Designing an antibody Fv against a RelE/ParE family toxin

A leucine on the target's N-terminal strand lay at the centre of the site, surrounded by aromatic and aliphatic side chains of the antibody. A lysine-rich helix flanked this strand, and further strands supplied a tyrosine and several charged residues. The target was a type II toxin-antitoxin system RelE/ParE family toxin from Methanosarcinales, or possibly one domain of it.

Target sequence: MSFDVLVLPELFDRIPSELKQHIKSAIKELNDPFPGSGGNKKEIKGAGKVSYRLRVGNFRIFYNVDKDEKKVYVFDILTAEQAHKKYGRL

Starting Fv: VH: EVQLVESGGGLVQPGGSLRLSCAASGFTFSDYWMNWVRQAPGKGLEWVGQIRYWLNDYTTHYAESVKGRFTISRDDSKNSLYLQMNSLKTEDTAVYYCARGNFGLTISIDYWGQGTTVTVSS VL: DIVMTQTPLSLSVTPGQPASISCKSSQSVLFLDRGSALNWVLQKPGQSPQRLIYEASNRDSGVPDRFSGSGSGTDFTLKISRVEAEDVGVYYCMQSLRLPTFGQGTKLEIK

The two are predicted to dock like this:
Amino acid sequence: MSFDVLVLPELFDRIPSELKQHIKSAIKELNDPFPGSGGNKKEIKGAGKVSYRLRVGNFRIFYNVDKDEKKVYVFDILTAEQAHKKYGRL
Amino acid sequence: EVQLVESGGGLVQPGGSLRLSCAASGFTFSDYWMNWVRQAPGKGLEWVGQIRYWLNDYTTHYAESVKGRFTISRDDSKNSLYLQMNSLKTEDTAVYYCARGNFGLTISIDYWGQGTTVTVSS
Amino acid sequence: DIVMTQTPLSLSVTPGQPASISCKSSQSVLFLDRGSALNWVLQKPGQSPQRLIYEASNRDSGVPDRFSGSGSGTDFTLKISRVEAEDVGVYYCMQSLRLPTFGQGTKLEIK
Repeated sequence: MSFDVLVLPELFDRIPSELKQHIKSAIKELNDPFPGSGGNKKEIKGAGKVSYRLRVGNFRIFYNVDKDEKKVYVFDILTAEQAHKKYGRL
Repeated sequence: EVQLVESGGGLVQPGGSLRLSCAASGFTFSDYWMNWVRQAPGKGLEWVGQIRYWLNDYTTHYAESVKGRFTISRDDSKNSLYLQMNSLKTEDTAVYYCARGNFGLTISIDYWGQGTTVTVSS
Repeated sequence: DIVMTQTPLSLSVTPGQPASISCKSSQSVLFLDRGSALNWVLQKPGQSPQRLIYEASNRDSGVPDRFSGSGSGTDFTLKISRVEAEDVGVYYCMQSLRLPTFGQGTKLEIK
């Protein structure tokens, strides 16, 4: 049932210290990584890659899911503005 | 600078116990998986076990050769990794390395300590 | 467990000549579309192991470009274009997709 969540450690260095615990708590919810009806978790459709985004206030947390290995791989943590600049409209 | 320093090795009789420690510095220890890897005299590297981090509820995994006898723990407040070794056998004689698990595009082991020597003999 | 098989287990190379080490995994070590979780680790005489190459082909900082890794999935190769005396040691491939496992090691010597 539960997925192992892997995060690039340097991504935490860019989060303001007062928000780190909130973001870390939200990332722990990715042990259940698939979207529900609420929209906080969303599949991002693109060629050749299955990617998802978790919305946490003004932050967007981008991840891949490996169903076979039961792993979630968080590869980016950005503000909504940074995410728009880097990945376009999501 | 990432540093990993093992300690607690020594001479112990078969059936005995020993506890190894690894002191970490130069990085945010709590954000990384940690591994123990050993090397018997004149032999290759053998992965011993792994402890994951807070996102994975600190779950542990072990090589079959040590399962049930060895226990890995960590104390993130002290930047320390531990290996409790019970029911030691002569084949456990090795240099034991502390090794940091990291994530890039994939999973890896990126830094190794200097090692601490465990000798199990009568 | 994923079994890693290295060949050869020993190499004796004239300085300036190339060397090649093969590593095969019993299962694919490809992680999603991101890359292969295949590492090359060097242990020089009397020293601790140090990672040389990760993700099959990425050199760690400070690793000379005469070292190159290649391969994907199950078949991997480490090449040294011109062996130097400082390259002496034991080379291990290691997969890190699942619980880590190592090849047997390849001892590189200068003749």

Binder residues carry the prefix VH or VL, and all others belong to the target. Numbering is sequential along each chain and follows no antibody scheme. Every structure and outcome was computed, and none was confirmed by experiment. Each mutant was compared with the parent, meaning the best design up to that point.

1. VH I107A, in CDR-H3, weakened predicted binding. The isoleucine had rested against the central leucine, L6, and against K71, whereas alanine kept no consistent contact with the target. A methyl group was probably too short to cover the leucine and the hydrocarbon stem of the lysine. The parent was retained.

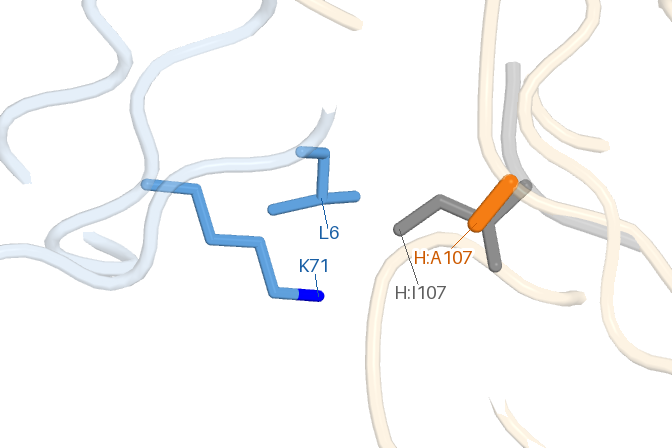
VH I107A beside target L6 and K71, with the old side chain gray, the new one orange and target residues blue. These views use one predicted model apiece and draw its polar contacts as dashes; a bond that most other predictions lack is treated as absent in the text.

2. VH R52K, in CDR-H2, left predicted binding about the same. Lysine preserved the arginine's salt bridge to D4 and also packed against that residue, while VH W54 gained contact with K28. Either positive side chain seemed able to serve the aspartate, and the edit was not adopted here.

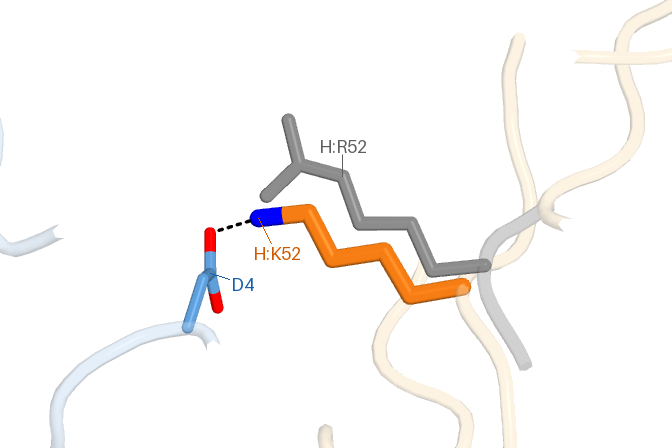
VH R52K with target D4.

3. VH W54F, in CDR-H2, came out ahead in the prediction. Tryptophan had lain against K24 on the helix, and phenylalanine reached both K24 and K28. Elsewhere, VL D33 formed a salt bridge with K49, and VH N56 lost its packing on D4. Lysines offer a nonpolar surface below their charged tips, and the smaller ring may have fitted it better. This mutant became the parent.

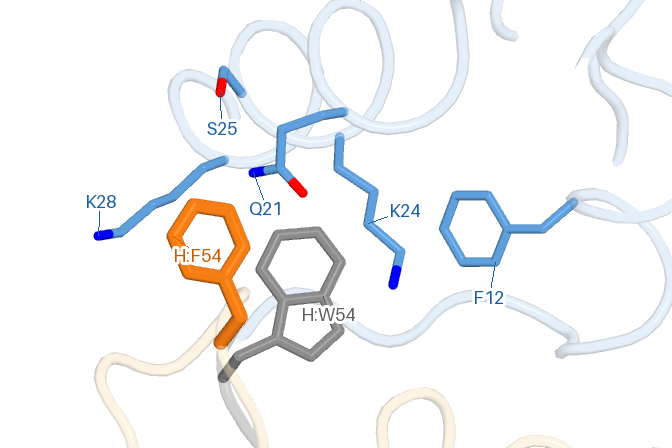
VH W54F among target F12, Q21, K24, S25 and K28.

4. VH Y53F, in CDR-H2, was predicted to be damaging. Tyrosine had hydrogen-bonded to the backbone of V5 and V7, but phenylalanine, lacking the hydroxyl, only grazed V7. VH L55 also lost V5, although VH F54 picked up S25. The hydroxyl probably fastened the loop to the target strand, and tyrosine stayed.

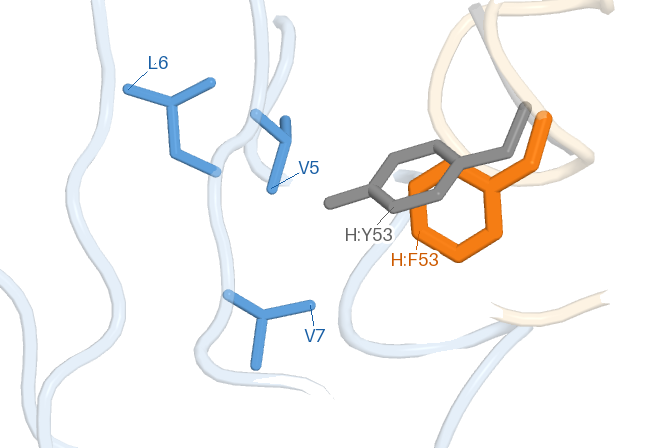
VH Y53F alongside target V5, L6 and V7.

5. VH N102S, in CDR-H3, was predicted to be tolerated, with no clear gain. Asparagine had merely brushed P9, and serine made no lasting contact, so there was apparently little to lose. The parent was unchanged.

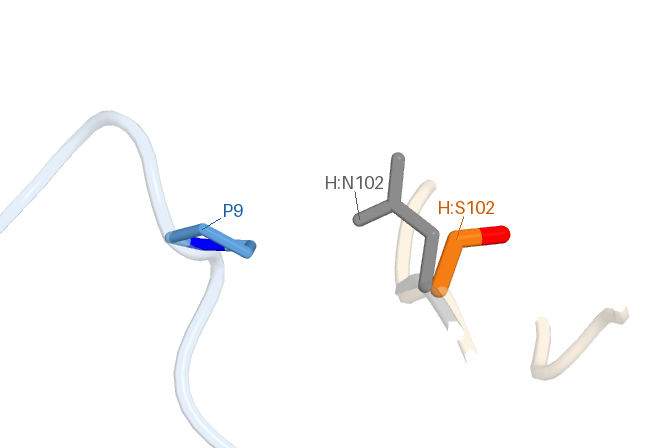
VH N102S with target P9.

6. With VL R34F, in CDR-L1, predicted binding was far weaker. Arginine had leaned on Y73. The mutant was modelled in a different pose, with phenylalanine against V7, K24 and K28, a patch previously occupied by CDR-H2. These new contacts thus belonged to a rearranged complex and did not add to the existing interface. The edit was discarded.

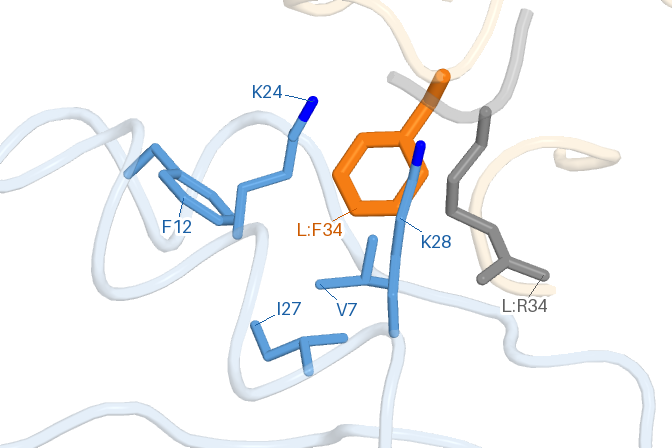
VL R34F, with the parent laid onto the mutant's pose, near target V7, F12, K24, I27 and K28.

7. VH W33Y, in CDR-H1, fell far behind in the prediction. Tryptophan had covered L6, and the mutant could not be placed reliably on the target, so its contacts were unknown. The broad indole may have provided packing that a single ring could not. Tryptophan was kept.

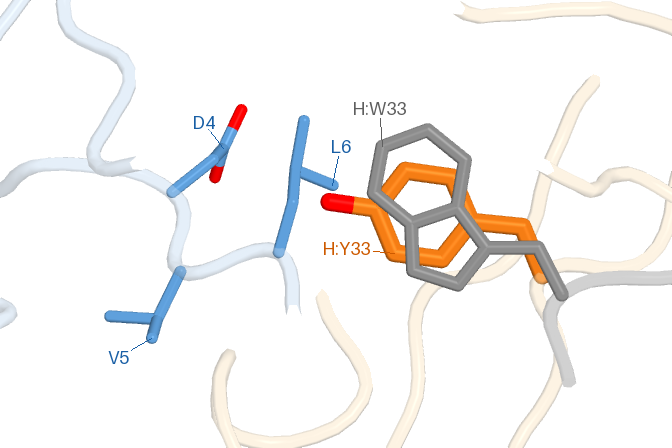
VH W33Y with target D4, V5 and L6.

8. VL R34L was predicted to be severely damaging. The arginine's contact with Y73 disappeared, the Fv shifted, and leucine only skimmed K28. Since aromatic and aliphatic replacements both disturbed the pose, this position may have needed a long, polar side chain. Arginine remained.

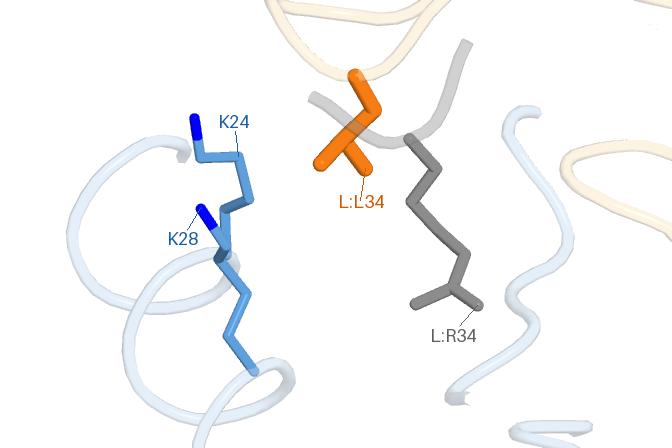
VL R34L, with the parent laid onto the mutant's pose, near target K24 and K28.

9. VH L55N, in CDR-H2, made predicted binding much weaker. Leucine had nestled between strand and helix, touching V5, V7, K24, I27 and K28. With asparagine, no dependable arrangement of the complex emerged. Burying an amide without hydrogen-bond partners is costly, which plausibly made it a poor match for this largely nonpolar groove. The edit was dropped.

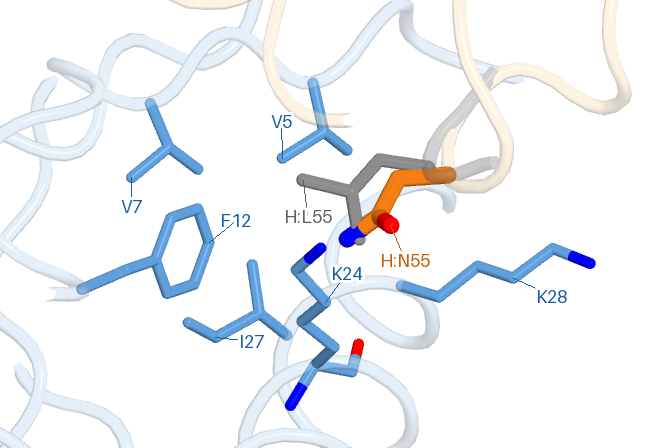
VH L55N, with the mutant laid onto the parent's pose, among target V5, V7, F12, K24, I27 and K28.

10. VH R52K, now made in the parent carrying VH F54, strengthened predicted binding. Lysine again kept the salt bridge to D4 and added packing against it. This time VH W33 and VH N56 also closed onto D4, and VH F103 reached P9. The shorter side chain may have let its neighbours gather around the aspartate. An edit that had been neutral beside VH W54 therefore helped beside VH F54, and this mutant became the parent.

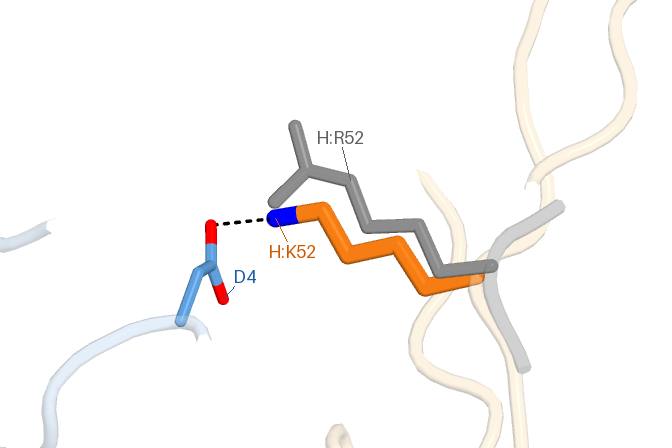
VH R52K facing target D4.

11. VH F103L, in CDR-H3, came out about level in the prediction. Phenylalanine had contacted L6 and P9, while leucine met L6, V7, L8 and Y73, and VH N56 lost its packing on D4. Both hydrophobic side chains covered L6, which may have been what mattered, since a wider spread of contacts brought no advantage. Phenylalanine was retained.

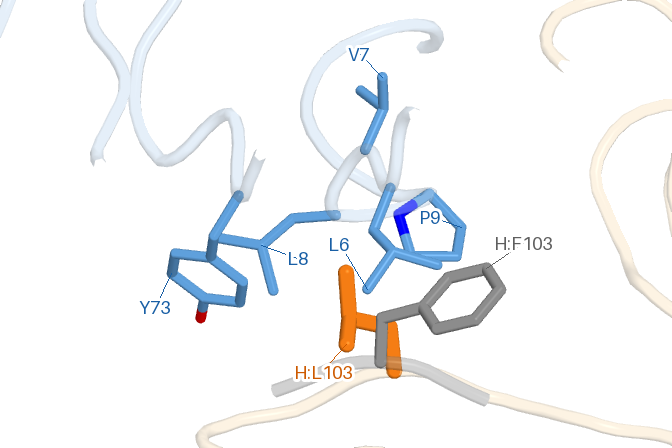
VH F103L with target L6, V7, L8, P9 and Y73.

12. VL D33E, in CDR-L1, made little difference to predicted binding. In this parent the aspartate had only a glancing contact with K49, and glutamate found no stable partner. Lengthening the acid did not restore the earlier salt bridge, and the edit was set aside.

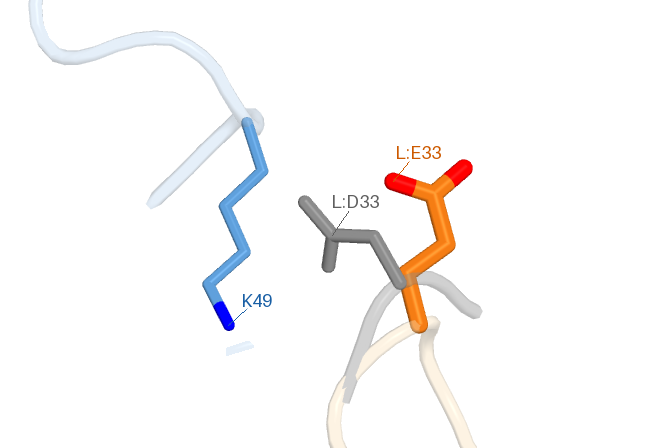
VL D33E with target K49.

13. VH I107L was predicted to be tolerated, roughly matching the parent. Leucine sat against L6 and K71 as isoleucine had, while VH F103 exchanged its P9 contact for a hydrogen bond from its backbone to Y73. Together with the alanine mutant, this suggested that aliphatic bulk mattered more than the position of the branch. Isoleucine stayed.

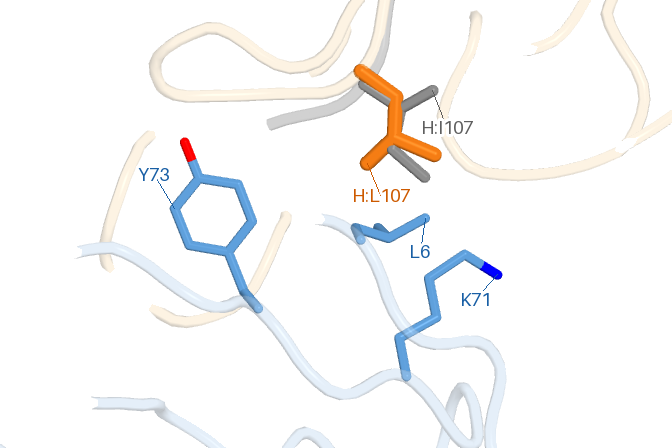
VH I107L with target L6, K71 and Y73.

14. VL D33G was predicted to be advantageous. Aspartate had scarcely reached K49, and glycine scarcely reached D66, so the residue's own contacts explained little. However, VL L32 gained packing on N64, and VH F103 gained contact with V7 and a hydrogen bond from its backbone to Y73. Glycine's small size and backbone freedom may have allowed the nearby loops to settle closer. This mutant became the parent.

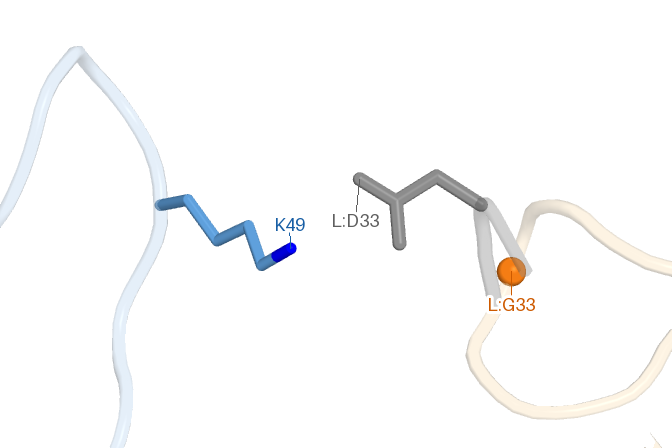
VL D33G with target K49.

15. VH Y53F, repeated in the new parent, came out far behind in the prediction. The hydrogen bonds to the V5 and V7 backbone vanished again, leaving a faint contact with V5. VH W33 also lost D4, and VH F103 lost its bond to Y73. The intervening edits had apparently not made the hydroxyl dispensable, and tyrosine was kept.

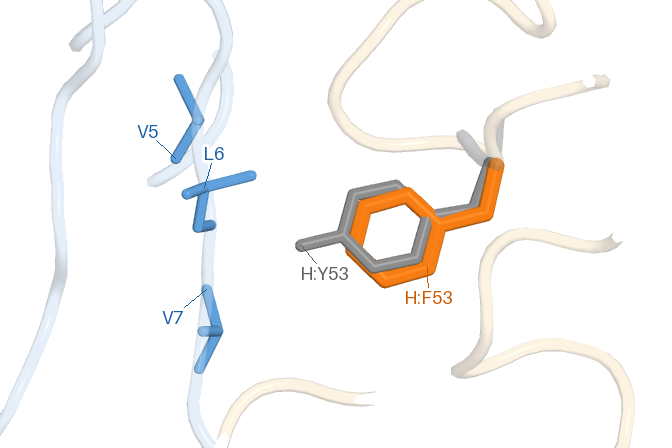
VH Y53F next to target V5, L6 and V7.

The best design overall was mutant 14, which combined VH R52K, VH W54F and VL D33G. Its predicted binding was far stronger than that of the starting Fv, and its interface was modelled with confidence.

Final Fv: VH: EVQLVESGGGLVQPGGSLRLSCAASGFTFSDYWMNWVRQAPGKGLEWVGQIKYFLNDYTTHYAESVKGRFTISRDDSKNSLYLQMNSLKTEDTAVYYCARGNFGLTISIDYWGQGTTVTVSS VL: DIVMTQTPLSLSVTPGQPASISCKSSQSVLFLGRGSALNWVLQKPGQSPQRLIYEASNRDSGVPDRFSGSGSGTDFTLKISRVEAEDVGVYYCMQSLRLPTFGQGTKLEIK

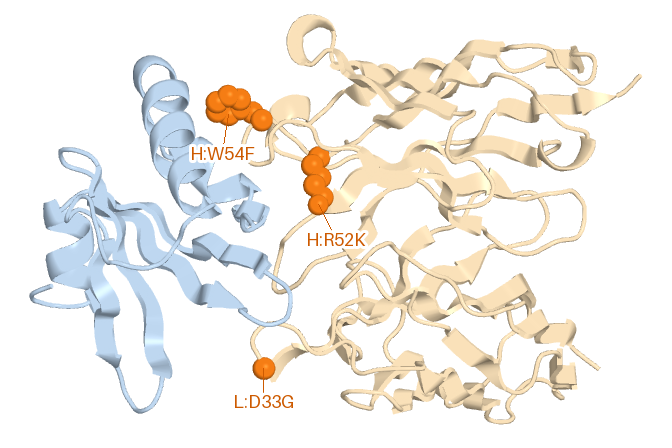
The whole final complex, with the target pale blue, the binder pale orange and side chains that differ from the start as orange spheres.

The predictions favored a binder that gripped the N-terminal strand by both its backbone and its side chains. That meant a tyrosine hydroxyl at VH 53 for the V5 and V7 backbone, and leucine at VH 55 in the groove between strand and helix. Around L6, they favored tryptophan at VH 33 and sizeable hydrophobic residues at VH 103 and VH 107, where leucine served about equally well. Phenylalanine at VH 54 suited K24 and K28, and in its presence lysine at VH 52 was the preferred partner for D4. In CDR-L1, glycine did better than an acid at VL 33.

At the rim, the final model paired VH D31 with K20 and K24, VH D57 with K28, and VL R98 with E69, although no mutant tested these salt bridges. The predictions argued against removing the VH Y53 hydroxyl, shrinking VH W33 or VH I107, making VH L55 polar, or replacing VL R34 with a hydrophobic residue, even though that arginine ended up near the like charge of K49.